# A nanobody against the minor capsid protein from the Terrabacteria group

The target, a minor capsid protein: MLPPVPPYLLPDDMEVRVPVEGERGGCFAEPVAIGHVRFIDQAEVRLGAYVFEEGSKGLVVVDARNSEGAFAVPVGSLLSINGEPEVAVVKSVPYRTYRGAVHHWELEVR

The starting nanobody, numbered sequentially like the target: QVQLQESGGGLVQPGGSLRLSCAASGTDDSLGGMGWYRQAPGKERELVASIFGNGTARYAESVEGRFTISRDNVKNTLYLQMNSLKPEDTAMYYCRDEVYESWGQGTQVTVSS

A model of the two together, with the target as the first chain:
């Protein structure tokens, strides 16, 4: 099995606001923290440029073991990464061990 | 812990095609985000393509429409299909595990008459 993502590769923290069902939008649960995540944006790729979808801000890595408070963050959640203005989760993809447990998630944010 | 091995490089004429492979070993787990990078002599290593999430792909503008990144999650193998190759595509090509920031040893691609 892959080891948990090491903490030095998880330098960021975030607060997550999960959408509340039954509302027409704009309603969210109380913020919860996920510590030790990694935000990858276009500016961190210093070796070159690449094309994201218009409006995409990047990806967030959440490790199932080493990200404190980790959970399956749903699409439509709002993330405040390192206290910055919120971004929206547009994809939430689990990556699994060979036994089926989630190893980490990759969240595409806009 | 995860070892990456590139293959499929070679010498090709302009307009030709190559398919690069990157085999991951040392785990049976599914790998997350992966990328292909290249470095020409005297230049900095640059991102060529990445694949994140459940198959979302991103490309450098210089290769978009010509290169296709893909992956086989059963084999833990990353691919780069390179079509319509140009002399400026000549470089050492590296695969990278974006989550663990680990690199392969590289495979040489040379586009020349």
């Amino acid at each position: 099995m892959l080891p948990p993502v090491p903490p030095y590769l998880l330098p960021d923290d975030m607060e997550v606001r999960v959408p509340v069902e039954g509302e027409r939008g704009g309603c969210f649960a109380e913020p919860v923290a996920i510590g030790h995540v990694r935000f990858i944006d276009q500016a961190e790729v210093r070796l070159g440029a690449y094309v994201f979808e218009e409006g995409s801000k990047g990806l967030v890595v959440v490790d199932a073991r080493n990200s404190e408070g980790a959970f399956a963050v749903p699409v439509g959640s709002l993330l405040s990464i390192n206290g910055e203005p919120e971004v929206a989760v547009v994809k939430s993809v689990p990556y699994r061990t060979y036994r089926g447990a989630v190893h980490h998630w990759e969240l595409e944010v806009r | 812990q995860v070892q990456l091995q590139e293959s499929g490089g070679g010498l090709v004429q302009p307009g030709g095609s190559l398919r690069l492979s990157c085999a991951a070993s040392g785990t049976d787990d599914s790998l997350g985000g992966m990328g292909w990078y290249r470095q020409a002599p005297g230049k900095e290593r640059e991102l060529v393509a990445s694949i994140f999430g459940n198959g979302t792909a991103r490309y450098a503008e210089s290769v978009e429409g010509r290169f296709t990144i893909s992956r086989d999650n059963v084999k833990n193998t990353l691919y780069l299909q390179m079509n319509s190759l140009k002399p400026e595509d000549t470089a050492m090509y590296y695969c990278r595990d974006e989550v663990y920031e680990s690199w392969g040893q590289g495979t040489q691609v040379t586009v020349s008459s």

All structures and effects described here are predictions from a structural model, plausible but untested by experiment.

## The three binding loops

The first trial put tyrosine in place of the binder's Asp28, in CDR1. Versus the parent, here the starting design, the variant was predicted to bind far worse. Asp28 had rested against the target's Tyr98. A second aromatic ring might seem a natural partner there, but the model found no reliable placement for the variant, leaving the cause unclear.

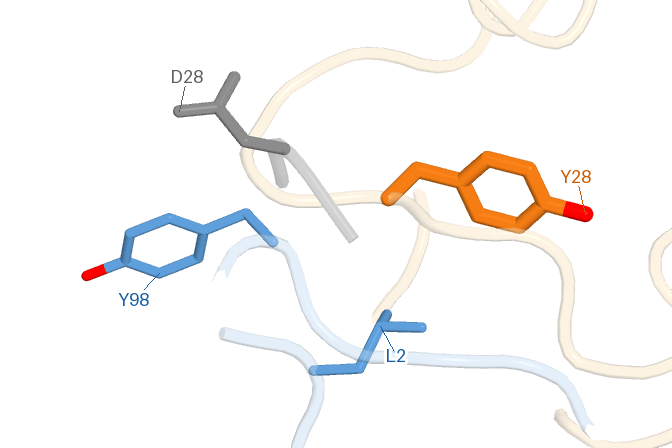
Tyrosine (new side chain, orange) in place of Asp28 (old side chain, gray), overlaid on the parent's pose near the target's Leu2 and Tyr98 (blue). Each close-up shows one of several predicted models, with close polar atoms joined by dashes; the description keeps to bonds found in a majority of the models.

When lysine in place of Gly53 and aspartate in place of Asn54 were modeled together in CDR2, the complex was greatly destabilized. The backbone of Gly53 had hydrogen-bonded to the target's Tyr95 and Glu106, while Asn54 only grazed Val93 and Tyr95. No convincing complex emerged. Lysine may have crowded that close backbone approach, although this trial could not separate the two substitutions.

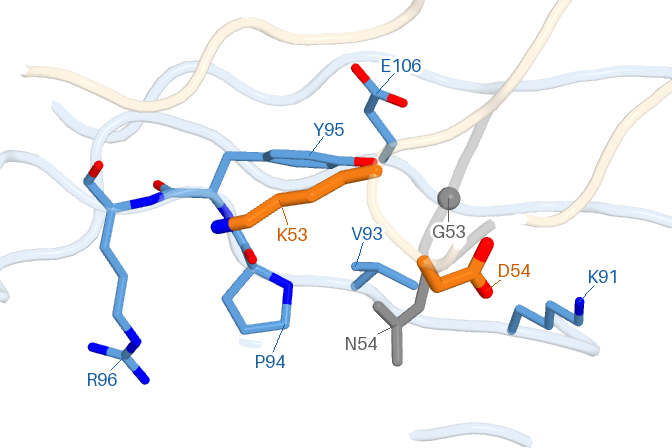
Lysine in place of Gly53 and aspartate in place of Asn54, overlaid on the parent's pose near the target's Lys91, Val93, Tyr95 and Glu106.

Our model estimated that leucine in place of Gly32, in CDR1, sharply diminished binding. The glycine had made only glancing contact with the target's Tyr95, His104 and Glu106, and the variant could not be placed with confidence. Light contact need not mean spare room: glycine may have been letting the loop lie close to these strands.

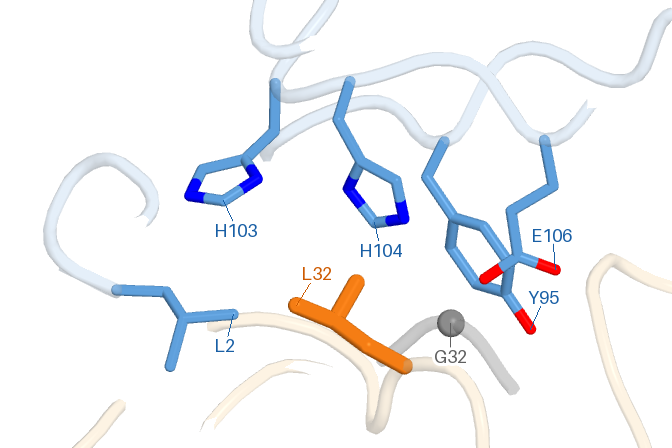
Leucine in place of Gly32, with the target's Tyr95, His104 and Glu106.

The next substitution was tyrosine in place of Val99, in CDR3, and the computed verdict was strongly destabilizing. Valine had nestled against the target's Val5 and Val61 while its backbone hydrogen-bonded to Arg38. With tyrosine, the binding geometry became uncertain, perhaps because the long, rigid ring did not fit a space suited to a compact side chain.

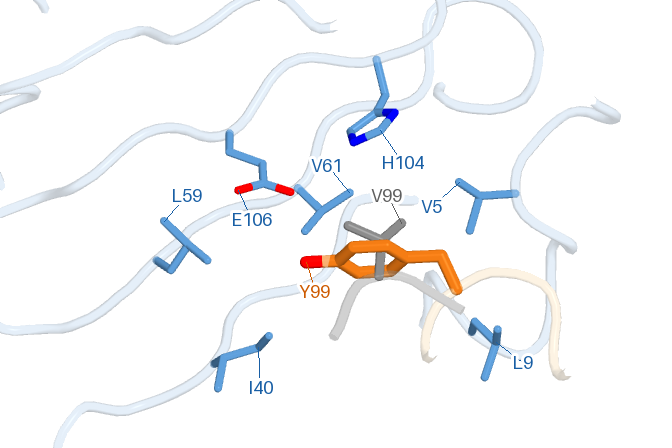
Tyrosine in place of Val99, among the target's Val5, Leu59, Val61 and His104.

Arginine in place of Asp28 seemed, in the model, to help binding. Like aspartate, it lay against the target's Tyr98. Elsewhere, the binder's Phe52 gained contact with Ile40, and its Val99 lost contact with Val61. The contacts alone did not explain the gain, but a flexible, positively charged side chain can pair well with an aromatic face, an interaction that neither aspartate nor tyrosine offers in the same way. This variant became the parent.

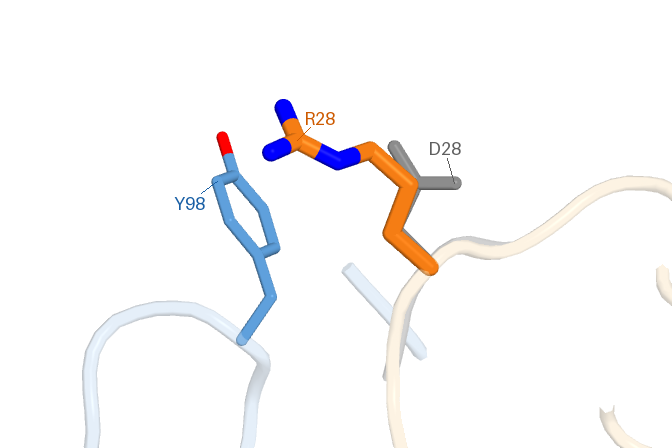
Arginine in place of Asp28, beside the target's Tyr98.

## The strand surface and the N-terminal segment

With leucine installed in place of Gly53, the nanobody was expected to be a much inferior binder. The parent's backbone hydrogen bonds from this position to the target's Tyr95 and Glu106 gave way to an unresolved binding mode. Since this substitution stood alone, it suggested that an uncharged side chain was enough to disturb the close fit.

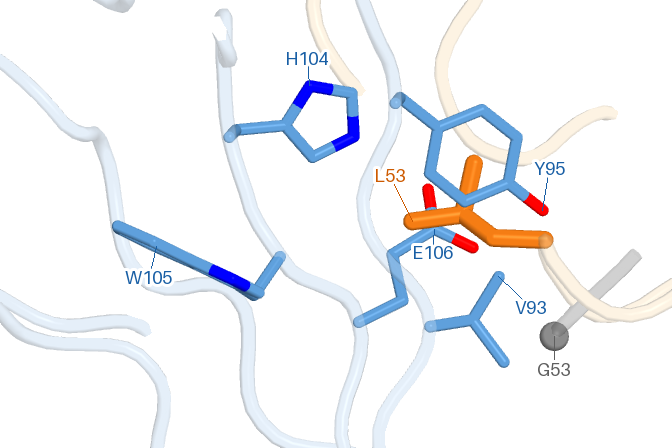
Leucine in place of Gly53, overlaid on the parent's pose near the target's Val93, Tyr95 and Glu106.

Versus the parent, a variant with tryptophan in place of Phe52 and leucine in place of Tyr100 was predicted to bind far better. In CDR2, phenylalanine had covered the target's Ile40 and Leu59, and the larger indole reached Val61 and Glu106 as well. In CDR3, tyrosine had touched Leu2, Pro3, Val5, Pro6 and His103, hydrogen-bonding to His103 and the Pro3 backbone. Leucine kept only the nonpolar contacts with Pro3 and Val5. The binder's Val2 also met the target's Leu2, and Val99 moved from Val5 to His104.

Fuller coverage of the hydrophobic strand surface was a plausible source of the gain, but neither substitution was tested alone. The tyrosine's hydrogen bonds were evidently dispensable in this combination. Both substitutions were carried forward into the new parent.

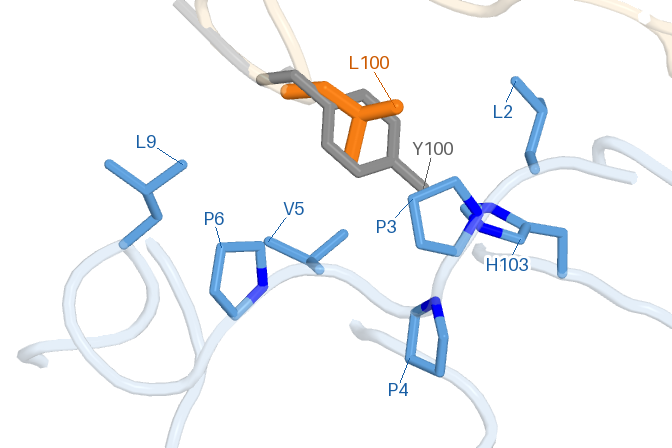
Leucine in place of Tyr100, with the target's Leu2, Pro3, Val5, Pro6 and His103.

## The CDR2 turn

When valine in place of Asn54 was modeled, the complex was severely destabilized. In this parent, asparagine leaned on the target's Val93, so a hydrophobic replacement looked reasonable, yet it yielded no dependable structure. Asparagine readily adopts turn conformations that β-branched valine resists, and the shape of the loop may have mattered more than the contact.

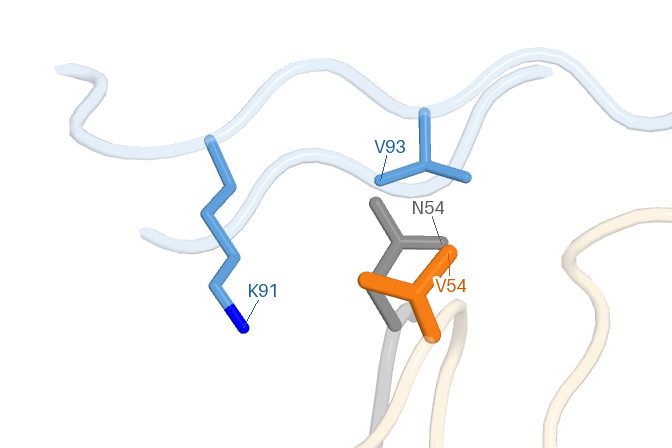
Valine in place of Asn54, overlaid on the parent's pose near the target's Lys91 and Val93.

Our model estimated that aspartate in place of Asn54 left binding about the same. The side chain exchanged its contact with the target's Val93 for a salt bridge to Lys91. The binder's Leu47 and Thr56 gained contacts with Tyr50 and Glu53, respectively, and its Tyr59 formed a backbone hydrogen bond with Val51, but Thr56 lost its hydrogen bond to Glu108.

Aspartate resembles asparagine in shape and probably preserved the turn, while the new interactions brought no net benefit. Its tolerance here also pointed to Lys53 as the likelier problem in the earlier pair. The parent kept Asn54.

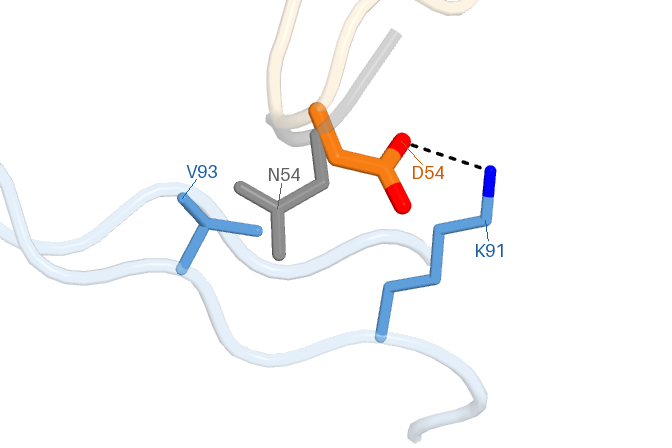
Aspartate in place of Asn54, with the target's Lys91 and Val93.

## Loop contacts across the site

The next trial combined glutamate in place of Asp29 with lysine in place of Arg58, and the computed verdict was heavily destabilizing. Asp29 had fitted against the target's Met1, Leu2 and Thr97, hydrogen-bonding to the backbones of Leu2 and Tyr98. Glutamate retained all of this except the bond to Tyr98. In CDR2, Arg58 had lain against Gln42, whereas lysine touched Val51 and bonded to the Gly48 backbone.

The binder also lost the contacts of Thr27 with Leu2 and of Trp52 with Val61, along with the hydrogen bond from Thr56 to Lys91. Both substitutions conserved charge, so altered shape was the likely difficulty, though their shares could not be told apart.

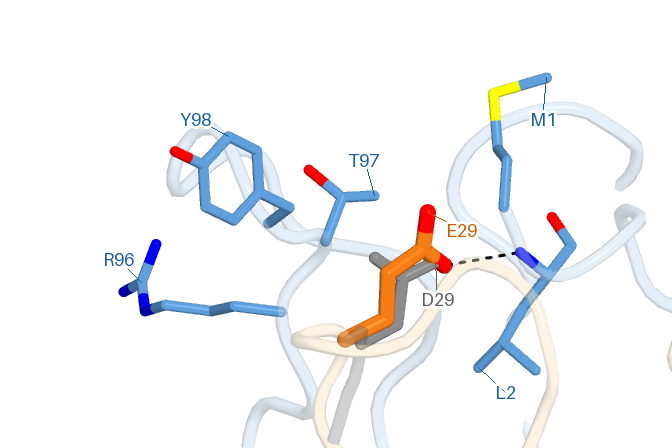
Glutamate in place of Asp29, with the target's Met1, Leu2, Thr97 and Tyr98.

Arginine in place of Gly32 appeared to hurt predicted binding badly. Glycine had just brushed the target's Tyr95, His104 and Glu106. Arginine could in principle have paired with that glutamate, but no credible complex was obtained. As with leucine, the result suggested a lack of room.

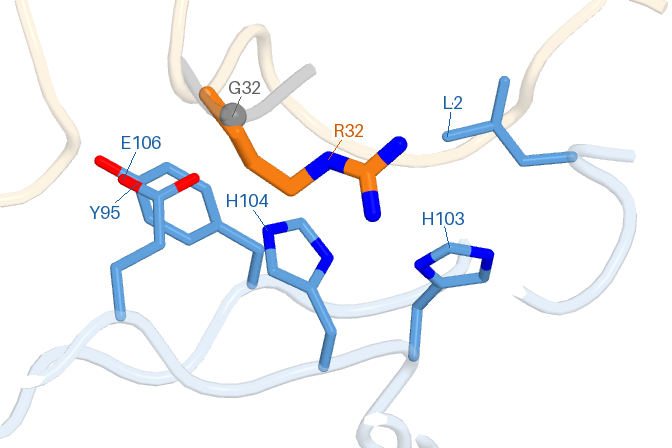
Arginine in place of Gly32, overlaid on the parent's pose near the target's Tyr95, His104 and Glu106.

With isoleucine installed in place of Leu100, the nanobody was expected to be a far weaker binder. Leucine had contacted the target's Pro3 and Val5; isoleucine contacted Pro3 and Pro6, and the binder shifted on the target. In CDR2, Asn54 picked up a contact with Lys91 and a hydrogen bond to Glu108, but Thr56 lost its bonds to both, and Arg58 left Gln42. Branching nearer the backbone apparently changed how CDR3 sat, with consequences across the interface.

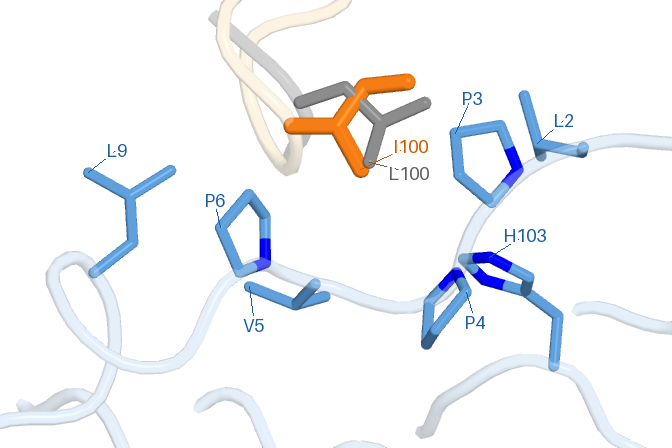
Isoleucine in place of Leu100, with the target's Pro3, Val5 and Pro6.

## The flanks of CDR1 and CDR2

Versus the parent, tyrosine in place of Arg28 together with lysine in place of Asn54 gave far worse predicted binding. The original residues had rested on the target's Tyr98 and Val93, respectively, and the variant had no well-defined position. Tyr28 had already fared poorly alone, and Lys54 would bring a like charge near the target's Lys91, so either could have contributed.

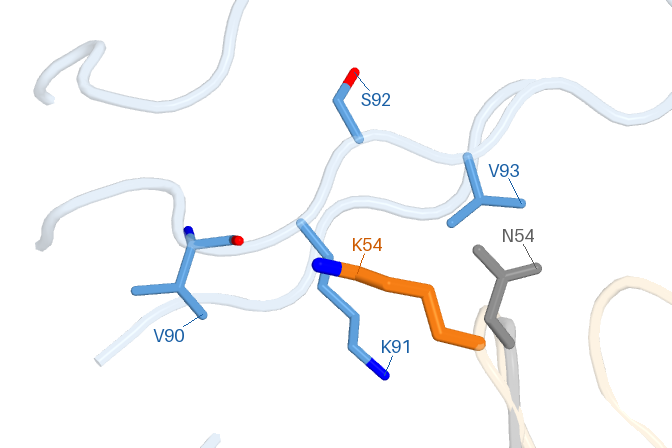
Lysine in place of Asn54, overlaid on the parent's pose near the target's Lys91 and Val93.

When leucine in place of Arg58 was modeled, the complex was markedly destabilized. Arginine had lain along the target's Gln42, and without it the model could not settle on a binding mode. A long, polar side chain may suit this spot, although that modest contact hardly explained so large a loss.

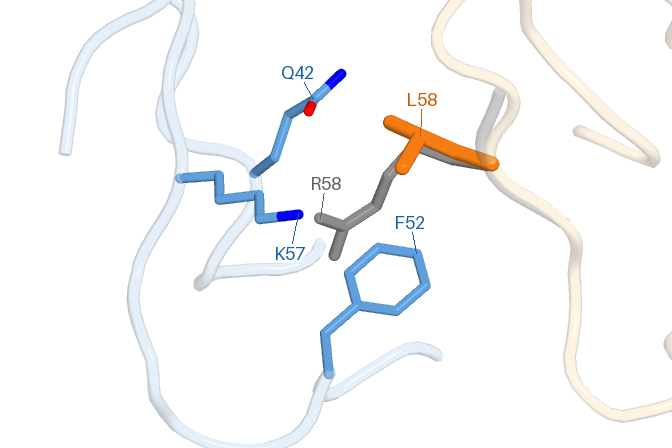
Leucine in place of Arg58, overlaid on the parent's pose near the target's Gln42, Phe52 and Lys57.

Our model estimated that glutamate in place of Asp29, this time alone, greatly diminished binding. It preserved the hydrogen bonds to the target's Leu2 and Tyr98 backbones, but its packing moved from Met1, Leu2 and Thr97 to Thr97 and Tyr98. The binder's Ser30 lost its backbone bond to Arg96, Trp52 left Val61, and Thr56 lost its bond to Glu108. One extra methylene seemed enough to put the loops out of register, even without Lys58.

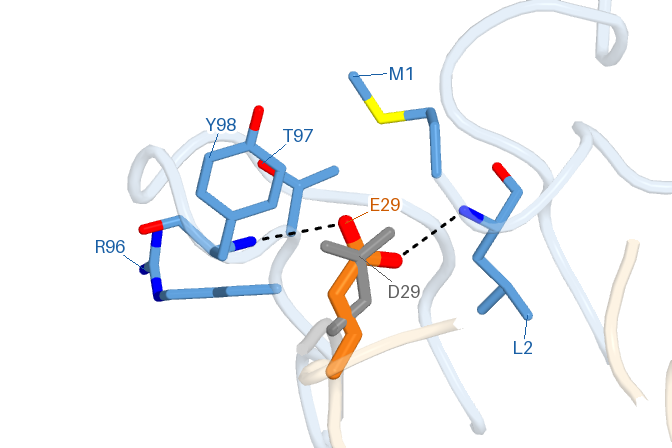
Glutamate in place of Asp29, with the target's Met1, Leu2, Arg96, Thr97 and Tyr98.

## Backbone contacts around the target's Glu106

For arginine in place of Gly33, in CDR1, the computed verdict was strongly destabilizing. The glycine backbone had hydrogen-bonded to the target's Glu106, and the variant produced no trustworthy arrangement. Any attraction between the opposite charges was probably outweighed by the difficulty of accommodating arginine.

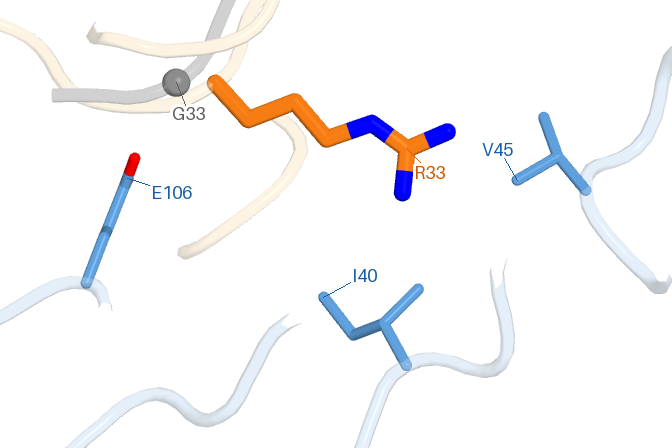
Arginine in place of Gly33, with the target's Ile40, Val45 and Glu106.

Serine in place of Gly32, combined with proline in place of Gly53, seemed very harmful to modeled binding. Gly32 had skimmed the target's Tyr95, His104 and Glu106, and Gly53 had bonded to Tyr95 and Glu106; the variant's placement was uncertain. Proline lacks a backbone NH and restricts the turn, so it might have caused the loss by itself. Whether position 32 could accept serine remained open.

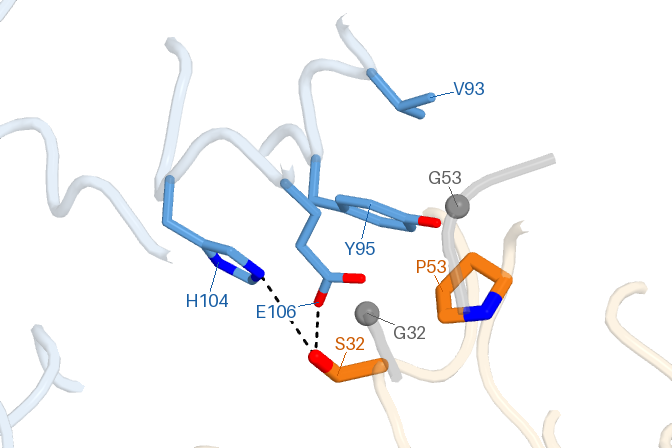
Serine in place of Gly32 and proline in place of Gly53, with the target's Val93, Tyr95, His104 and Glu106.

## What the target favors

The best design carried Arg28, Trp52 and Leu100. It had a confidently modeled interface and was predicted to bind far better than the starting nanobody.

Its sequence: QVQLQESGGGLVQPGGSLRLSCAASGTRDSLGGMGWYRQAPGKERELVASIWGNGTARYAESVEGRFTISRDNVKNTLYLQMNSLKPEDTAMYYCRDEVLESWGQGTQVTVSS

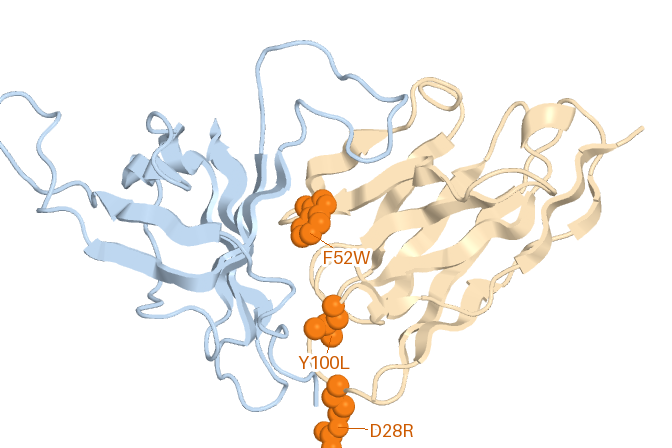
The whole final complex, with the target in pale blue, the binder in pale orange and the side chains that differ from the start as orange spheres.

The predictions favored shape-matched nonpolar packing: the binder's Trp52 over the target's Ile40, Leu59 and Val61, together with Leu100 against Pro3 and Val5, and a compact valine at 99. In CDR1 they favored arginine at 28 beside the target's Tyr98, and the short aspartate at 29 linking the Leu2 and Tyr98 backbones. Glycines at 32, 33 and 53 appeared to allow the close approach to Tyr95 and Glu106. Position 54 accepted asparagine or aspartate, and position 58 did best with arginine against Gln42.

The best design also retained polar anchors whose binder residues were never varied. Ser30 bonded to the target's Arg96 backbone, Thr56 bonded to Lys91 and Glu108, and Glu101 formed a salt bridge with Arg38, which also held the backbone of Glu98 and Val99.

The predictions disfavored bulky side chains at the three glycines, tyrosine at 28 or 99, valine at 54 and leucine at 58. They also argued against assuming that similar residues are interchangeable, since glutamate at 29 and isoleucine at 100 each carried a large computed cost.